# Fitting a nanobody to a corrinoid adenosyltransferase

How do you bind a surface where charged and greasy groups sit side by side? On this corrinoid adenosyltransferase from Bacteroidota, helices present aspartates, glutamates and arginines among hydrophobic side chains, next to an exposed loop. Covering a charge costs it water, so a binder has to offer something in return.

Here is the target: MKVYTKTGDDGTTSLIGGKRVKKNNPRLETYGTIDELNSYLGLIASYHISTAIDEFILDIQKKLMLVSSHIANEDKKIVLPDIEINDITIIENKIDELSESLPTLNSFVIPGGSQTAAFCNITRTVCRRAERNLISLNEIANVSALHIQYFNRLSDFLFVLGRYSFVSSNLKEIYWNGK

And here is our starting nanobody: QVQLQESGGGLVQAGGSLRLSCAASGGSLSNYNLAWFRQAPGKAREFAAGIGAPGSITDYEDSVKGRFTISRDNAKNTMYLQMNSLKPEDTAVYYCAAGRYNPGRSLSEEYNYYYWGKGTQVTVSS

Backbone model:
């Protein structure tokens, strides 16, 4: 039985002393975190905040697949489709659109209060971990600045979406003023 | 899309004061984190001062703390930077910037900002 051993497990590392240890690298960590993020986006879409938001989330999921293919492309020999600067503008415009119906932030908002808002905020924190993973990966490999910027904006979108889902359901946000 | 326009730059002697303004059009600044960045000749752009959307939290680069004061007037859709006790090393192009509030983001990171002004020159003579 060598299939798992040859493609991954047979190439497993050994530490000094003969103990076998599987070791994640920054590229695999980044790829896995993007996969986790994409799964949480699917979970948010299952709440069906609106048809327009469901379609927008699906478009984001497709863009994450493009980023993942570039992260997996170690030797850079294959020309792959990629996100473009307009994809950043699209997220920024959506943030502005959803924000038009939100109250002015006078204090810090306590996250949660509904399942949809809670998962938007969990997904936001996973997106921020993916952003940090991309920055760390960029220290040892060339990562597109557009990829890092896309994840930066995507976490802002997820914060706004969480607020939007809560406010649009006529729920009152809970604010914290340091006490 | 928000568009930002700086004003108030110029030439001033060391020890003097200037007040920079950043006016916005095409959208309201009220839910934005706002900042001033500056770029001296031959140097990277660096954070100077920031002001958050919630609670008007402020942050300052150590070299300007106590001398610079950032403020915002949401009714006028404008941000300000009061610069006192100016030094020759404050000579730079000053850029205003706007980005979205997101819990746990610093005010000091340049790539957190979406919209940027074209900059205003501040020159401090010795």
């Amino acid at each position: 039985m060598k299939v798992y051993t040859k493609t991954g497990d047979d190439g497993t590392t050994s530490l000094i002393g003969g103990k076998r240890v599987k070791k994640n690298n920054p590229r695999l960590e980044t790829y896995g975190t993007i996969d986790e993020l994409n799964s949480y986006l699917g979970l948010i879409a299952s709440y069906h905040i609106s048809t327009a938001i469901d379609e927008f989330i699906l478009d984001i999921q497709k863009k994450l697949m493009l980023v993942s293919s570039h992260i997996a492309n170690e030797d850079k020999k294959i020309v792959l489709p990629d996100i473009e600067i307009n994809d950043i503008t699209i997220i920024e415009n959506k943030i502005d659109e959803l924000s038009e119906s939100l109250p002015t932030l006078n204090s810090f908002v306590i996250p949660g209060g509904s399942q949809t808002a809670a998962f938007c905020n969990i997904t936001r924190t996973v997106c921020r971990r993916a952003e940090r993973n991309l920055i760390s990966l960029n220290e040892i490999a060339n990562v597109s600045a557009l990829h890092i910027q896309y994840f930066n904006r995507l976490s802002d979108f997820l914060f706004v979406l969480g607020r939007y889902s809560f406010v649009s359901s006529n729920l009152k946000e809970i604010y914290w003023n340091g006490k | 899309q928000v568009q930002l326009q700086e004003s108030g730059g110029g030439l001033v002697q060391a020890g003097g004061s200037l007040r920079l303004s950043c006016a916005a059009s095409g959208g309201s600044l009220s839910n934005y984190n706002l900042a001033w960045f500056r770029q001296a000749p031959g140097k990277a752009r660096e954070f100077a001062a920031g002001i958050g959307a919630p609670g008007s939290i402020t942050d300052y680069e150590d070299s300007v703390k106590g001398r610079f004061t950032i403020s915002r007037d949401n009714a006028k859709n404008t941000m300000y930077l009061q610069m006192n006790s100016l030094k020759p090393e404050d000579t730079a192009v000053y850029y205003c910037a706007a980005g979205r509030y997101n819990p746990g983001r610093s005010l000091s990171e340049e790539y957190n900002y979406y919209y940027w002004g074209k900059g205003t020159q501040v020159t401090v003579s010795s």

Residues are numbered sequentially along each chain, not by an antibody scheme. Nothing here is measured: every structure and outcome is a computed prediction. Each round makes substitutions in the nanobody and compares the result with the incumbent, the best design so far.

## Across the binding loops

We begin with Y32L in CDR1, plus Y101L and Y113R in CDR3. The variant ranks far worse. In the incumbent, Y32 hydrogen-bonds to target D96, Y101 lies against target L105, F108 and F159, and Y113's backbone bonds to target R153. The variant cannot be placed reliably, so we have no new contacts to inspect and no single culprit.

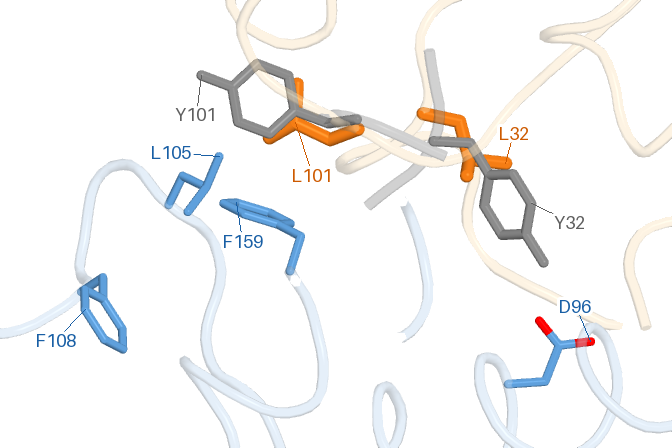
Y101L and Y32L near target D96, L105, F108 and F159, with old side chains gray, new ones orange and target residues blue. These views use one predicted model apiece and draw its polar contacts as dashes; the text goes by what most predictions agree on, which may be fewer bonds.

Next come G55T in CDR2, and R100Y and R105S in CDR3. Predicted binding is essentially unchanged. R100's salt bridge to target D96 gives way to a tyrosine that touches target I95, S99, F159 and V160 and hydrogen-bonds to R163. S105 gives up salt bridges to target E131 and D156, but bonds to target R128, a like charge for the old arginine. T55 trades a backbone bond with target N106 for contact with F108. Gains and losses may cancel, and the incumbent stays.

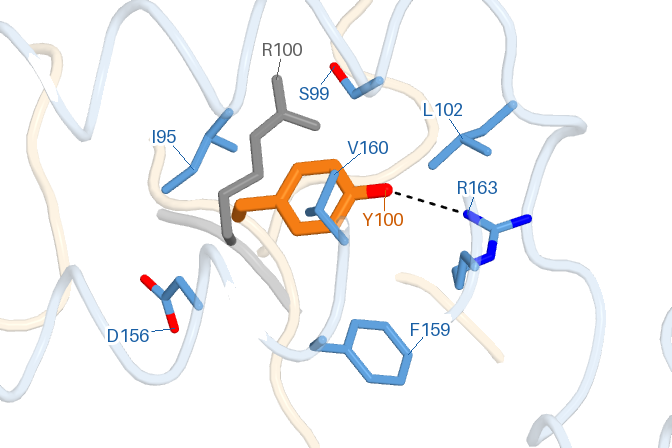
R100Y among target I95, S99, D156, F159, V160 and R163.

## The middle of CDR3 and neighbouring CDR1

P103Q, alone in CDR3, is predicted to bind worse. The proline rests on target R124 and F159. Glutamine keeps the backbone bonds to target R124 and R128 and reaches target F108 and V109, while the nanobody's P54 loses F108. The new contacts evidently do not compensate, perhaps because proline's ring holds the loop in shape.

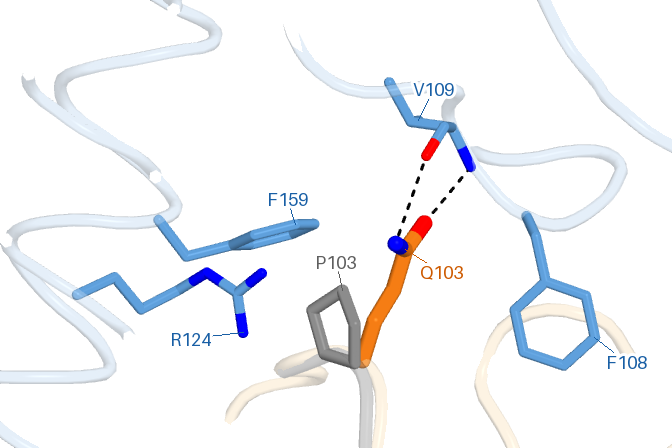
P103Q beside target F108, V109, R124 and F159.

One position earlier, N102T is predicted to destabilize the complex. Asparagine's amide both donates and accepts hydrogen bonds, and this residue links target R124, S155 and D156. Threonine keeps only the D156 bond and leans on target F159, while CDR2 loses contacts with the target loop. A shorter, branched side chain seems unable to span this polar junction.

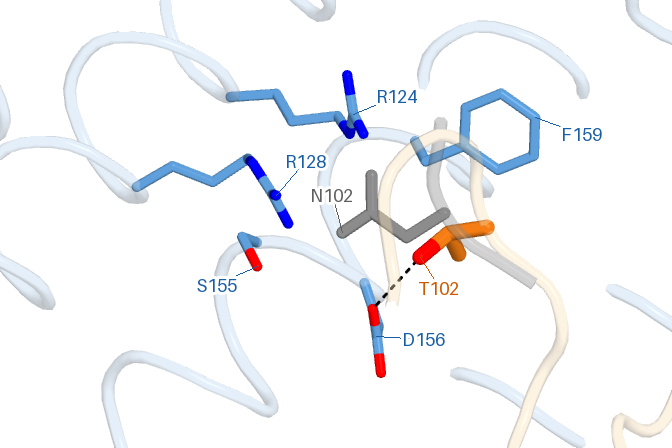
N102T with target R124, R128, S155, D156 and F159.

Over in CDR1 we try Y32F, and predicted binding is improved. Removing the hydroxyl removes the hydrogen bond to target D96, which the ring now only grazes. The contacts do not explain the gain, though the bond may never have repaid the cost of shedding water. Y32F joins the incumbent.

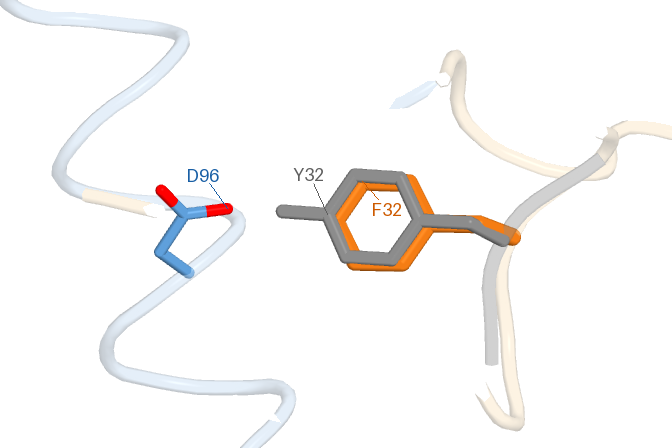
Y32F next to target D96.

Back in CDR3, Y101S, N102Y and R105Q together rank far worse, and no dependable binding arrangement emerges. They remove the ring against target L105, F108 and F159, the amide linking target R124, S155 and D156, and the charge paired with target E131 and D156. Any of these losses could contribute.

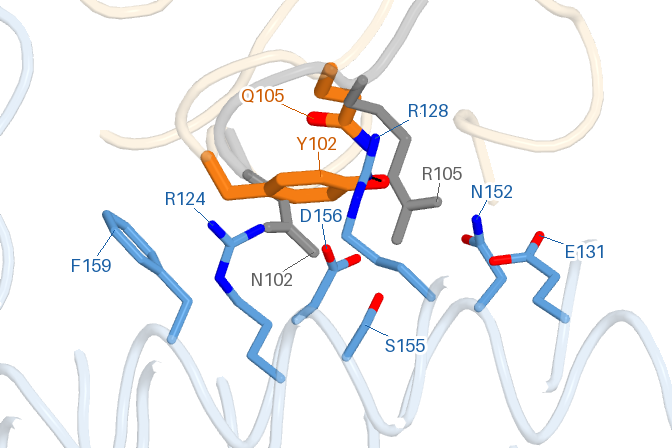
N102Y and R105Q near target R124, R128, E131, N152, S155 and D156.

## The far end of CDR3 and the target loop

With Y115H, near the end of CDR3, predicted binding is reduced. Tyrosine lies against target D96 and hydrogen-bonds to it, whereas histidine hardly reaches it. The nanobody's Y113 also loses its backbone bond to target R153. Being polar and aromatic is apparently insufficient without tyrosine's length.

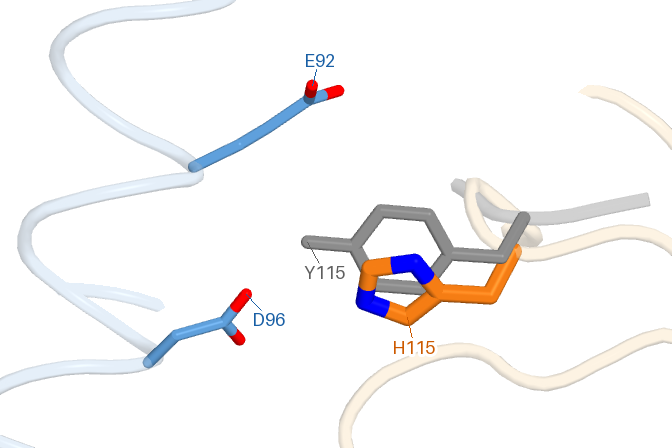
Y115H beside target E92 and D96.

The following round combines P54V in CDR2 with G104W and Y111R in CDR3, and ranks about level with the incumbent. V54 adds target L105 to the proline's contacts with S107 and F108. W104 keeps glycine's backbone bond to target R128, but its large ring finds no partner. R111 exchanges a hydrogen bond to target E131 and contact with N152 for contact with I135. The set is tolerated but not kept.

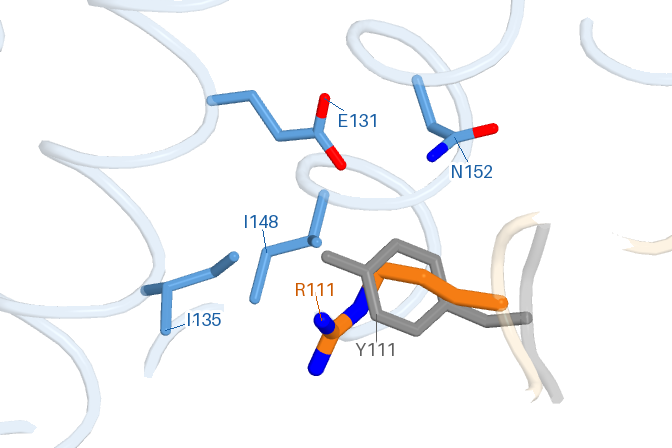
Y111R among target E131, I135, I148 and N152.

Now take N102V, Y111L and Y114G, all in CDR3. This design is predicted to bind far worse, and its position on the target is uncertain. Valine cannot make N102's side-chain hydrogen bonds, nor leucine Y111's bond to target E131. Glycine deletes a ring that touches target E92, I95, R153 and D156. We cannot apportion the damage.

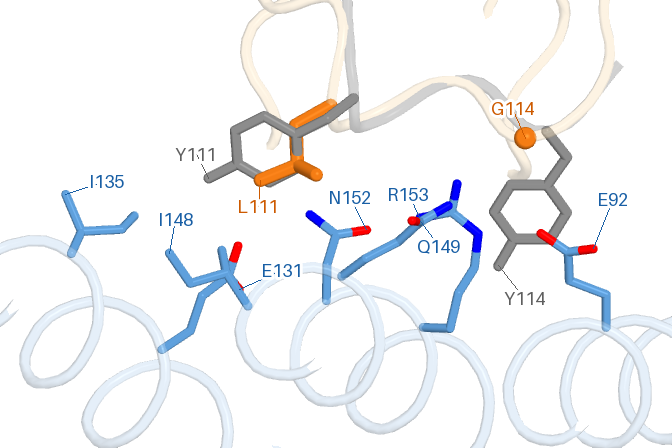
Y111L and Y114G near target E92, E131, Q149, N152 and R153.

P54I in CDR2, with R105P and Y111G in CDR3, is predicted to destabilize the complex severely. I54 touches the same target residues that valine did. P105 merely rests against target R128, without the arginine's salt bridges or hydrogen bonds, and G111 retains only the backbone bond to target R153. Since serine at 105 is tolerated in another combination, lost charge may not be the whole story: proline and glycine could also disturb the loop's shape.

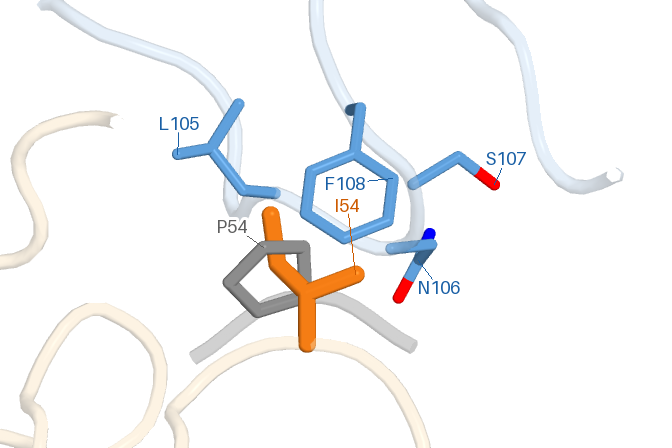
P54I along target L105, N106, S107 and F108.

## CDR3 along the target helices

The CDR3 substitutions P103S, Y111L and Y114F rank worse as a group. S103 bonds through its backbone to target R124 and R128, but lacks proline's close fit against R124 and F159. L111 lets go of target E131 and settles against Q149 and N152. F114 keeps the ring's contacts without the hydrogen bond to target D156. The result fits a preference for proline at 103, though it does not isolate one.

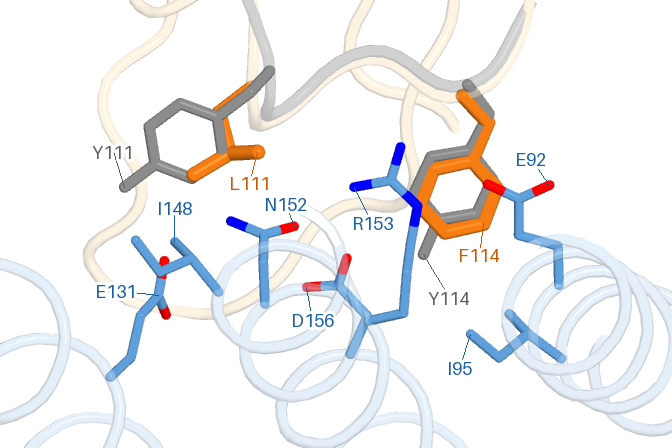
Y111L and Y114F with target E92, I95, E131, N152, R153 and D156.

Then we have G55S in CDR2, with R100H and Y111L in CDR3. The variant is predicted to bind better. S55 loses the backbone bond to target N106 and finds no lasting replacement. H100 stays against target I95, leaves D156, and meets D96 with a hydrogen bond in place of a salt bridge. L111 again lies on target Q149 and N152, and the nanobody's R105 now nestles against N152 too. A snugger fit there might help, but credit belongs to the set, and all three carry forward.

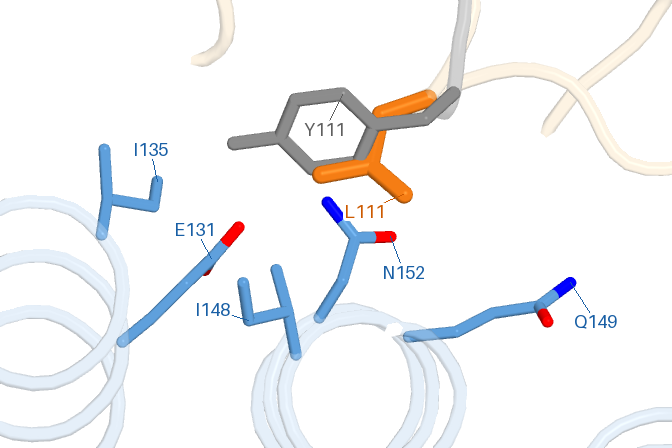
Y111L among target E131, I135, I148, Q149 and N152.

On this new incumbent, CDR3 receives N102T again, and ranks worse. As before, threonine bonds to target D156 and touches F159, but drops R124 and S155. The same loss in two backgrounds strengthens the case for the amide.

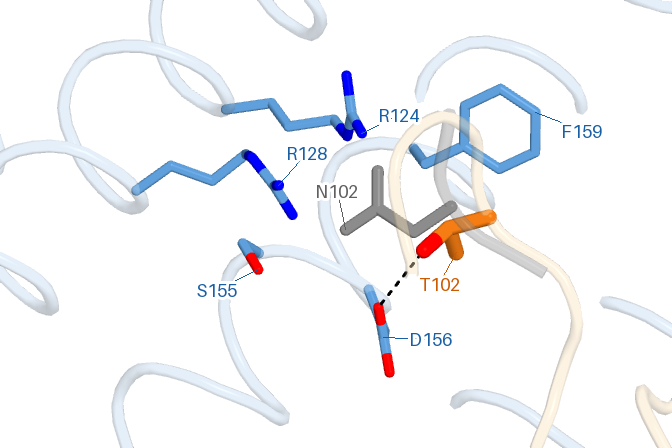
N102T with target R124, R128, S155, D156 and F159.

For P54Y in CDR2, with H100D and L111D in CDR3, predicted binding is sharply reduced. No trustworthy pose results, so we reason from the incumbent. Aspartate at 100 would face target D96, inviting repulsion, while at 111 it would put a charge where leucine covers target Q149 and N152. Tyrosine might also crowd the spot where P54 meets target S107.

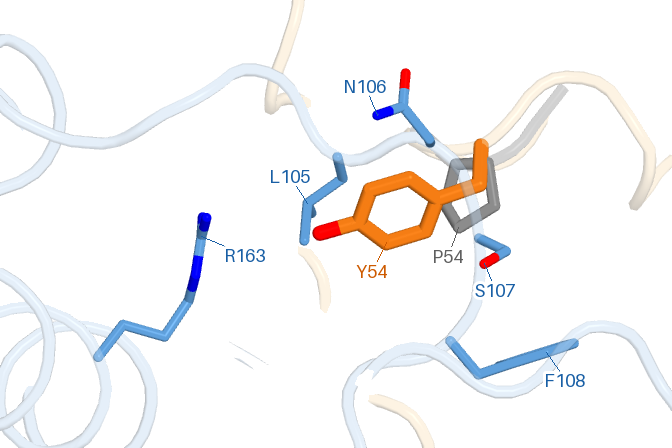
P54Y, with the variant laid onto the incumbent's pose, near target L105, N106, S107, F108 and R163.

In CDR3, Y115F is predicted to bind far worse. The ring still touches target D96, but cannot hydrogen-bond to it. The nanobody's H100 loses its D96 bond as well, turning to target S99, F159 and V160, while framework Q1 loses target N93 and Y113 loses target R153. The carboxylate may be left covered without adequate partners. Notice that removing a hydroxyl bonded to this same aspartate helps at position 32: the prediction depends on which hydroxyl goes.

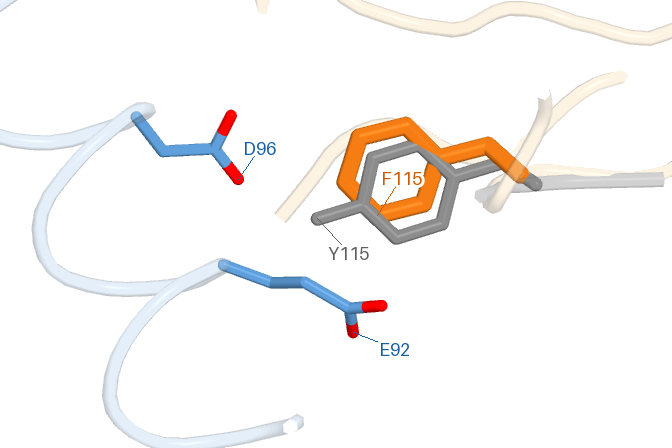
Y115F beside target E92 and D96.

## The whole interface

The best design carries Y32F, G55S, R100H and Y111L. It ranks far better than the start, and its interface is predicted with confidence.

Its sequence is: QVQLQESGGGLVQAGGSLRLSCAASGGSLSNFNLAWFRQAPGKAREFAAGIGAPSSITDYEDSVKGRFTISRDNAKNTMYLQMNSLKPEDTAVYYCAAGHYNPGRSLSEELNYYYWGKGTQVTVSS

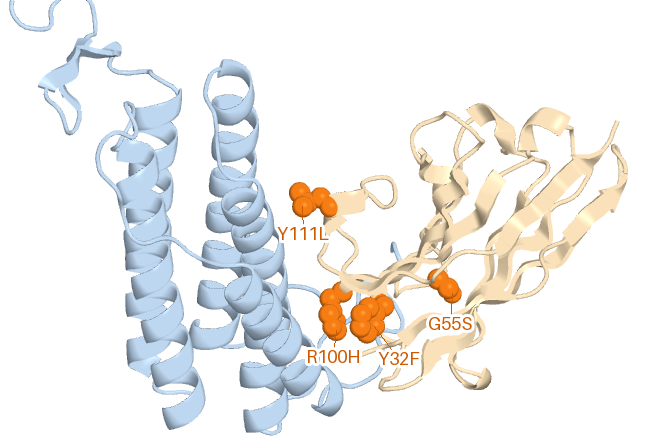
The final complex, target pale blue and nanobody pale orange, with side chains that differ from the start as orange spheres.

So what does this target want? The predictions favor a CDR3 that places polar groups precisely. Single substitutions support asparagine at 102 for target R124, S155 and D156, proline at 103 against target R124 and F159, and tyrosine at 115 for target D96. In CDR1, they favor phenylalanine over tyrosine at 32.

The evidence from combinations is softer. It supports keeping Y101 against target L105 and F159, and Y114 against the helices, bonded to target D156. R105 pairs with target E131 and D156, though it is not indispensable. H100 and L111 are favored together with S55.

The predictions discourage shortening the polar reach of 102 or 115, losing the hydroxyl at 115 and replacing P103. More tentatively, they warn against acids at 100 and 111, and against stripping several CDR3 side chains at once.